Tuning a nanobody against a cytidylyltransferase

A methionine at the end of a helix was the most distinctive residue of this site, its greasy side chain ringed by aromatic residues of the starting nanobody. It belonged to the target, a cytidylyltransferase from Pseudomonadota. All structures and outcomes here were computed, so the rankings reflect predictions rather than measured affinities.

Target sequence: MSEGVVIVKVIIPARGGSKGVPGKNIKKLNGVPLLAYPIISAHMTKGITEVFVSTDDEEIKEVALNHDAQVIDRPSEFAQDHSLDIDVMRHAVEYLNDYDDIVQLRATTPMVKPHVLDDVIEYFLIHKGCTSLRSAHESPETAYKSFKLNEIYWGGLFDGQMEDAYDDYYNLPRQLLPKTYNPNGYVDIIRPKHFMSNDNLHGDKMLAYVTPYAHEVDTLDDFKILEAINDNNRA

Starting nanobody: QVQLQESGGGLVQPGGSLRLSCAASGFIIDDAYHRWYRQAPGEEREFVAFINQRSDSTNYADSVKGRFTISRDNGKNTLYLQMNSLKPEDTAVYFCVAYFEDASSSWGQGTQVTVSS

Predicted structure:
Amino acid sequence: MSEGVVIVKVIIPARGGSKGVPGKNIKKLNGVPLLAYPIISAHMTKGITEVFVSTDDEEIKEVALNHDAQVIDRPSEFAQDHSLDIDVMRHAVEYLNDYDDIVQLRATTPMVKPHVLDDVIEYFLIHKGCTSLRSAHESPETAYKSFKLNEIYWGGLFDGQMEDAYDDYYNLPRQLLPKTYNPNGYVDIIRPKHFMSNDNLHGDKMLAYVTPYAHEVDTLDDFKILEAINDNNRA
Amino acid sequence: QVQLQESGGGLVQPGGSLRLSCAASGFIIDDAYHRWYRQAPGEEREFVAFINQRSDSTNYADSVKGRFTISRDNGKNTLYLQMNSLKPEDTAVYFCVAYFEDASSSWGQGTQVTVSS
């Protein structure tokens, strides 16, 4: 029986500078710092035995330690507005000297369920040929009906790509269009074997995992929405 | 108030057994996810065992797999760690912890286990 076997560590990147909400990663949601939610969910996940927070910020470090996570001290050069996720993860691999696969969680998708994380890990372990796994939920509004702005005129995102060159596709009923999915940061699994030697984090065989809709925290309104949802679930 | 209290630690010879208890108060033990951790002097805290809220999923550190068993008795509201075939490297303070879906946690005070001839 292969219980609790292979992917044992989570890395949660959380830098101090937030563009939208100042101090977002430590701002409280229902009295709990935002960052604490994925940390505690990881502790409730069978397949995860180590939880790390990669941060440059002393307040974030304090929150991580108070919630039983270990800290990867991130140099400021990898904590800038222009810093790339791949550089953050390469630093973490070298800091830990550990090249095993990584489960990545995000404070901005705080409502992750431990059972889902366990299922994702098991699914990843079965599919050994992938370069990564990325979660996504079905798009609430199909991408096939979205426009881009070309000066003063709308254009469709899929112009010229539809079967039989049909150019009125964005007026089709939704059930006649392919489903689209939004990557949501619920969980990623990434391979140091891939991204330490290639210039892309996820590679070209991104194993798909569909989750229920995942609320992302980008604005103060998102905090209010999630608090209302959590209050209803406790009632 | 949520509280956990460990007991059952002590001095034991190599190859011996101990059963640690973690009595819960202020909550129903099957509302939480539980772990045992241990910490030797000068060492970082180390994962030992995990049990989910339904008791249908467990996990163990490789160093204790096959020797330790986590369990609980809902009627006594108590979590257990059965420790068999003890080795000197199992010497540590053992902590139980409860993690809750509201992102809170509660730790016990710890119980000392010493494996020495």

Residues are numbered sequentially along each chain, not by an antibody scheme. The nanobody's Tyr33, Phe50 and Tyr99, from the binding loops CDR1, CDR2 and CDR3 respectively, surrounded that methionine, target Met44. Each nanobody variant was compared with the baseline, the best design up to that point, and its substitutions were kept only if it ranked higher.

The CDR2 substitution p.Ser57Asp strengthened the modelled interaction and entered the baseline. Serine had only grazed target Lys46, whereas aspartate lay against it and formed a salt bridge. Pairing these opposite charges apparently outweighed the loss of another salt bridge, between the nanobody's framework Arg45 and target Asp68.

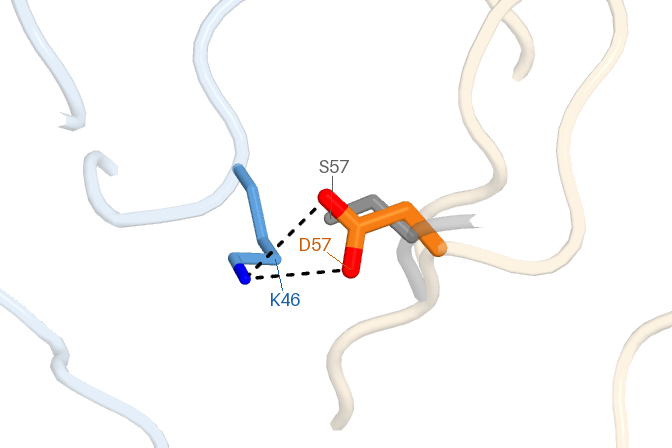
The p.Ser57Asp substitution beside target Lys46, with the old side chain in gray, the new one in orange and the target in blue. The close-ups each come from a single predicted structure, whose polar contacts are dashed; only those that persist from model to model count as bonds in the text.

Together, p.Tyr33His and p.Arg35Lys in CDR1 ranked lower. Histidine still rested on target Met44. Arginine had hydrogen-bonded to the backbone of target His43, Thr45 and Ile48, but lysine bonded only with His43, through its backbone and side chain. A lone amine probably could not span the groups that arginine's broad, forked tip reached, though either substitution could have caused the drop.

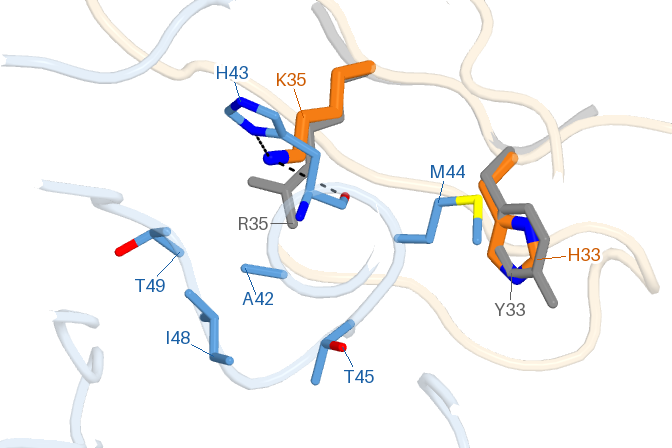
The p.Tyr33His and p.Arg35Lys substitutions with target His43, Met44, Thr45 and Ile48.

With p.Phe100Gln in CDR3, the nanobody was expected to be a weaker binder. Both side chains merely brushed target Ile40 and Met44, so the contacts did not explain the decline.

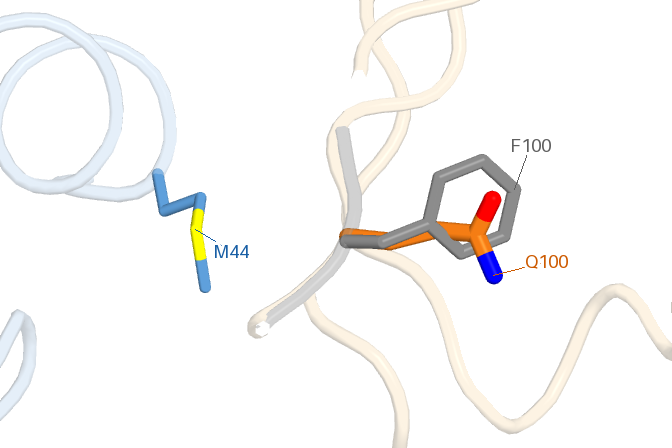
The p.Phe100Gln substitution near target Met44.

The CDR1 variant p.Tyr33Met ranked far lower. Methionine leaned on target Met44 just as tyrosine had, leaving no lost contact to blame. A rigid aromatic ring may offer that sulfur-containing side chain a better surface than a flexible chain does.

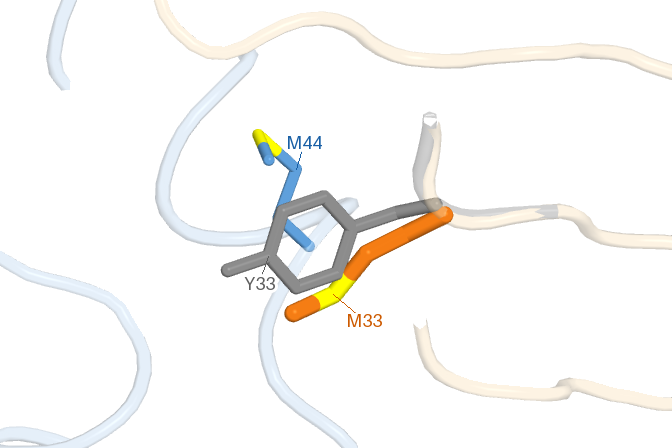
The p.Tyr33Met substitution beside target Met44.

Combining p.Asn59Asp in CDR2 with p.Tyr99Gln in CDR3 made the modelled interaction much weaker. In the baseline, Asn59 touched target Val5 and Lys46 and hydrogen-bonded to the Lys46 backbone. Tyr99 covered target Ile40, His43 and Met44 while hydrogen-bonding to Asp68. The variant could not be placed reliably, so its contacts were unknown. Losing the ring was a plausible cost, but so was adding a charge at position 59.

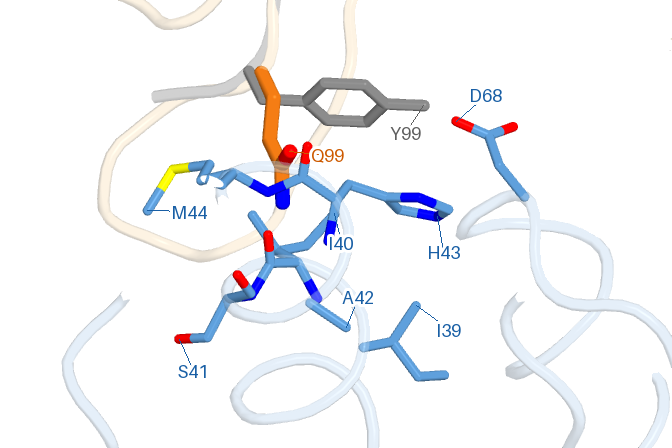
The p.Tyr99Gln substitution, overlaid on the earlier design's pose, with target Ile40, His43, Met44 and Asp68.

At the same positions, p.Asn59Thr and p.Tyr99Phe ranked lower. Threonine kept the bond to the target Lys46 backbone but no longer nestled against Val5 or Lys46. Phenylalanine, lacking tyrosine's hydroxyl, lost the bond to target Asp68 and retained only the His43 contact. Elsewhere, nanobody Ser105 gained a hydrogen bond to target Asp68, and nanobody Ala103 left target Tyr37. The hydroxyl may have helped seat the ring, although this pair did not isolate its effect.

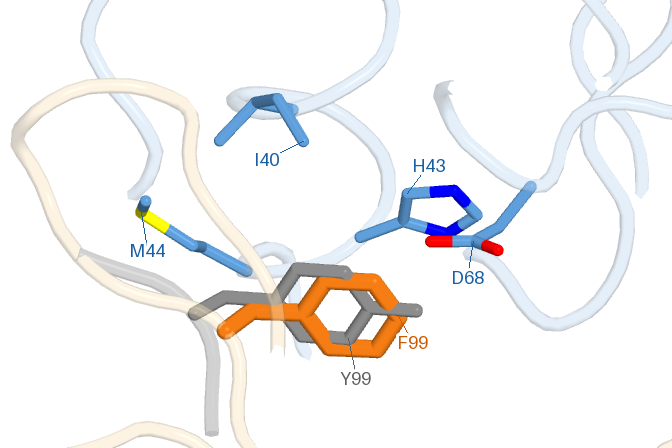
The p.Tyr99Phe substitution with target Ile40, His43, Met44 and Asp68.

The variant carrying p.Phe50His in CDR2 and p.Ala103Glu in CDR3 was expected to bind more weakly. Histidine held on to target Met44 and Lys46 but lost Thr45. Glutamate kept alanine's contacts with target Tyr37 and Ile40 and added Val32, while nanobody Tyr99 lost its bond to target Asp68. Both substitutions put more polar groups against largely nonpolar surfaces, which may have cost more than the extra contact gave.

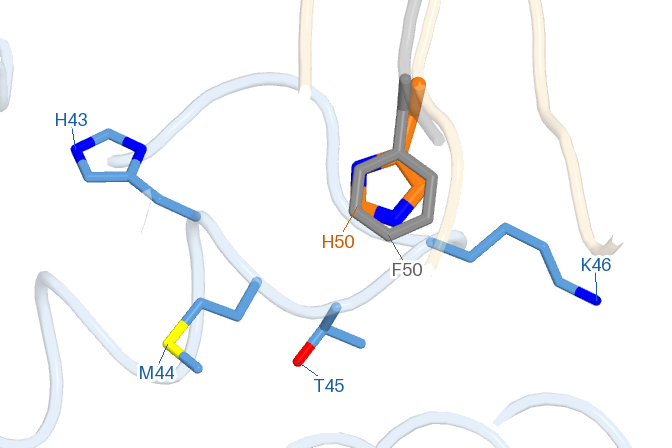
The p.Phe50His substitution with target His43, Met44, Thr45 and Lys46.

Making p.Asp57Met in CDR2 sharply weakened the modelled interaction. Methionine still lay against target Lys46 but could not form the salt bridge, and nanobody Asn59 slipped away from target Val5. This suggested that charge mattered more than simple contact at position 57.

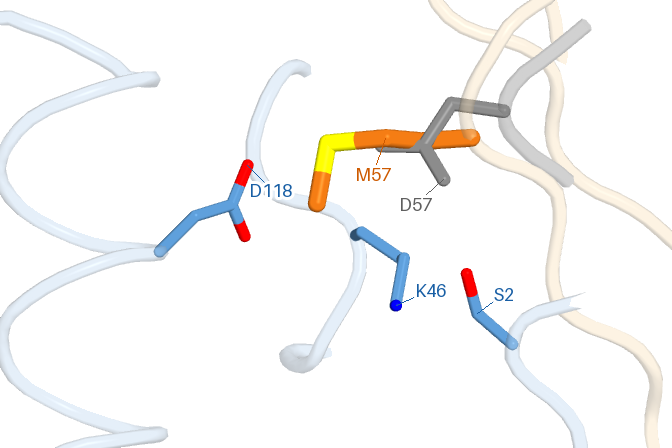
The p.Asp57Met substitution with target Ser2, Lys46 and Asp118.

In CDR3, p.Ser105Asn ranked higher and was carried forward. Serine had scarcely reached target Asp68. Asparagine hydrogen-bonded both to that residue and to the backbone of target Asn66, and nanobody Tyr99 now rested against Asp68 as well. The longer amide side chain seemed to have the reach this polar patch required.

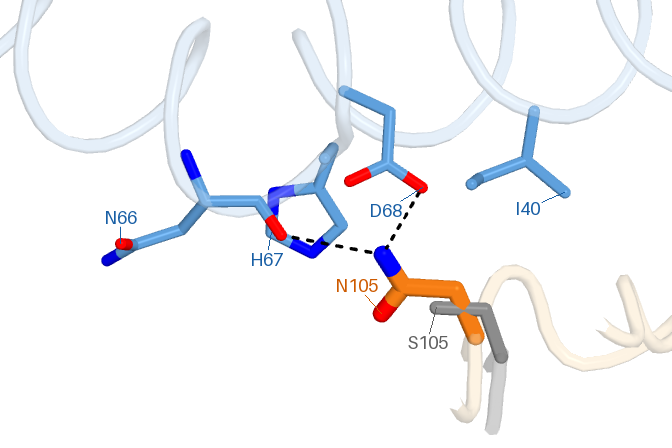
The p.Ser105Asn substitution with target Ile40, Asn66, His67 and Asp68.

Pairing p.Thr58Glu in CDR2 with p.Tyr99Trp in CDR3 gave a much weaker predicted binder. Thr58 had only skimmed target Lys46, while Tyr99 had fitted among target Ile40, His43, Met44 and Asp68. No dependable arrangement emerged for the variant. Tryptophan is bulkier and lacks the hydroxyl, so it may have fitted poorly, but the glutamate could also have contributed.

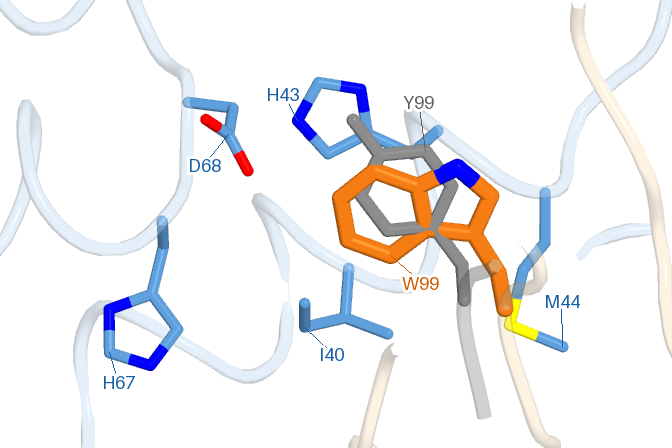
The p.Tyr99Trp substitution with target Ile40, His43, Met44, His67 and Asp68.

On its own, p.Thr58Ile left the ranking about the same, and the baseline kept threonine. Either residue made only glancing contact with target Lys46, consistent with a peripheral position that tolerated this swap.

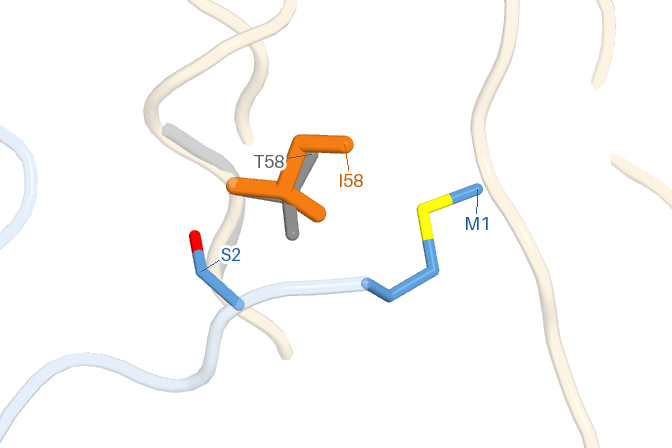
The p.Thr58Ile substitution with target Met1 and Ser2.

With p.Asn59Arg in CDR2 and p.Ser104Phe in CDR3, the design ranked far lower. Asn59 had lain against target Lys46 and bonded to its backbone, while Ser104 had lightly touched target Ile40. The variant's placement was too uncertain to read contacts from. Repulsion between arginine and the target lysine was one possible cause, and crowding by phenylalanine another.

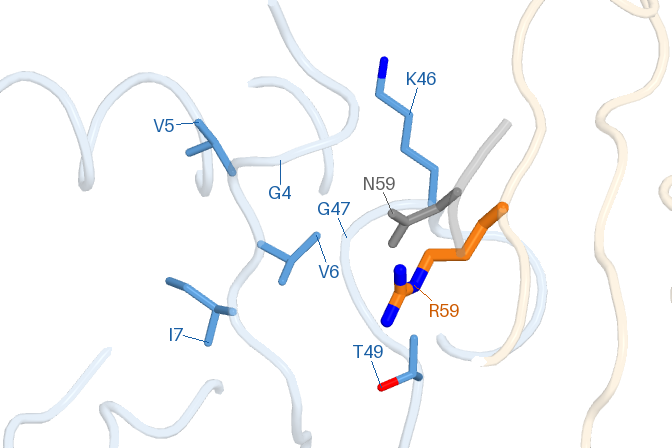
The p.Asn59Arg substitution with target Val5, Ile7, Lys46, Gly47 and Thr49.

The combination of p.Asn52Ser in CDR2 and p.Ser104Thr in CDR3 was expected to be a stronger binder, and both joined the baseline. Position 52 had no consistent target contact before or after. Threonine at 104 brushed target Val32 in addition to Ile40. Such faint contacts did not account for the gain, and neither substitution could be credited alone.

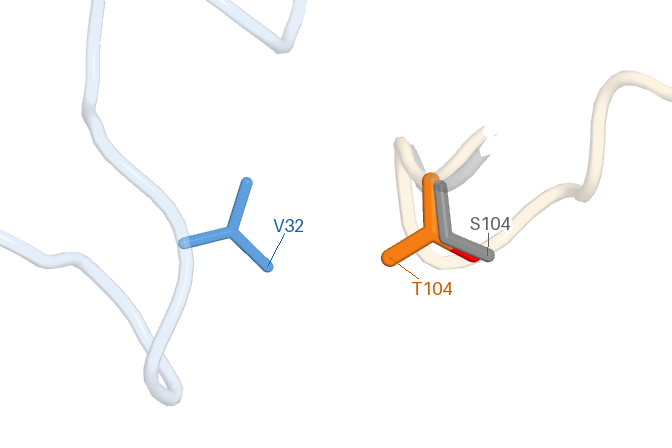
The p.Ser104Thr substitution near target Val32.

The CDR2 substitution p.Asp57Phe ranked far lower. The ring sat against target Lys46, but the salt bridge disappeared, and nanobody Asn59 stopped packing against that lysine. As with methionine, hydrophobic bulk appeared to be a poor replacement for a negative charge.

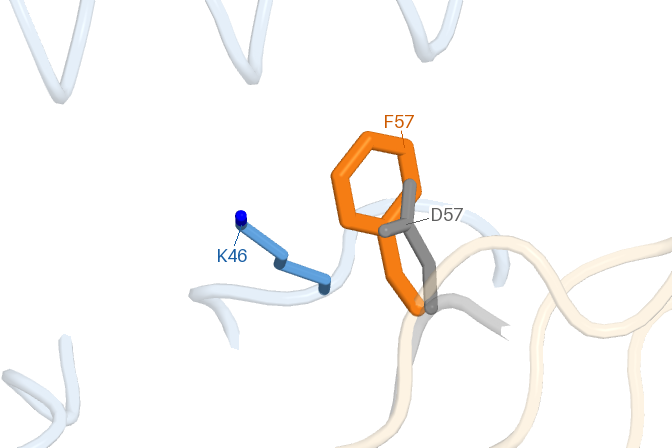
The p.Asp57Phe substitution beside target Lys46.

Introducing p.Tyr99Lys and p.Ala103Leu into CDR3 greatly weakened the modelled interaction. Tyr99 had joined the target's helical surface to Asp68, and Ala103 had sat against target Tyr37 and Ile40. The model found no convincing fit for the variant. Removing the ring, adding a charge or enlarging position 103 could each have been responsible.

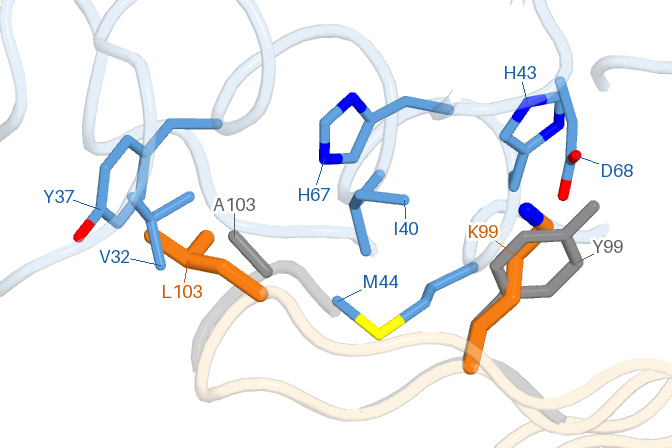
The p.Tyr99Lys and p.Ala103Leu substitutions, overlaid on the earlier design's pose, with target Tyr37, Ile40, His43, Met44 and Asp68.

The CDR3 variant p.Asn105Phe ranked lower. Phenylalanine kept a contact with target Ile40 and added His67, but gave up the hydrogen bonds to target Asn66 and Asp68. Nanobody Tyr99 also lost its hold on Asp68. Although nanobody Tyr33 picked up target Pro114, the new packing apparently did not make up for the broken polar network.

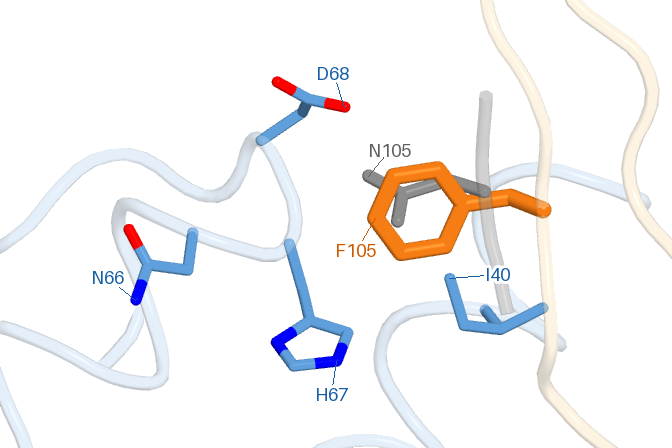
The p.Asn105Phe substitution with target Ile40, Asn66, His67 and Asp68.

The best design overall carried p.Asn52Ser, p.Ser57Asp, p.Ser104Thr and p.Ser105Asn. It ranked far higher than the starting nanobody, and its interface was predicted with confidence.

Final nanobody: QVQLQESGGGLVQPGGSLRLSCAASGFIIDDAYHRWYRQAPGEEREFVAFISQRSDDTNYADSVKGRFTISRDNGKNTLYLQMNSLKPEDTAVYFCVAYFEDATNSWGQGTQVTVSS

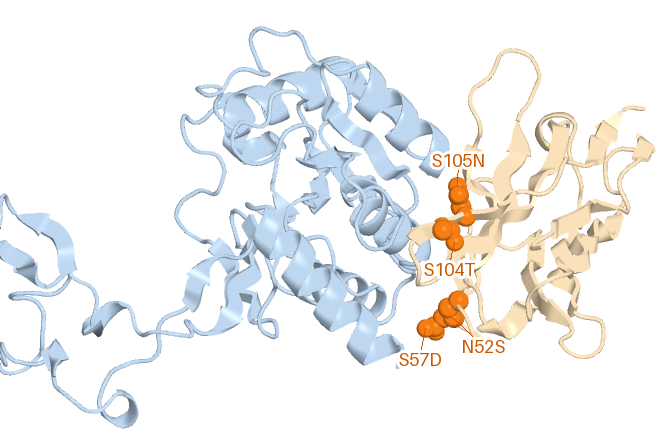
The final complex, with the target in pale blue, the nanobody in pale orange and the side chains that differ from the start as orange spheres.

For this target, the predictions favored an aromatic core with well-matched polar groups around it. The nanobody's Tyr33, Phe50 and Tyr99 enclosed target Met44, and Tyr99 also hydrogen-bonded to target Asp68. The clearest preferences were a negative charge at nanobody position 57, facing target Lys46, and an amide at 105, reaching target Asn66 and Asp68. The nanobody's Arg35 and Asn59 bonded to the target backbone, its small Ala103 met target Tyr37 and Ile40, and its framework Phe47 and Trp107 engaged target Thr49 and Asp68, respectively.

The predictions disfavored hydrophobic replacements at nanobody positions 57 and 105, methionine at 33 and glutamine at 100. Every variant that altered Arg35, Phe50, Asn59, Tyr99 or Ala103 also ranked lower. Those substitutions always came in pairs, so keeping these residues was the cautious reading of the predictions rather than a rule established for each.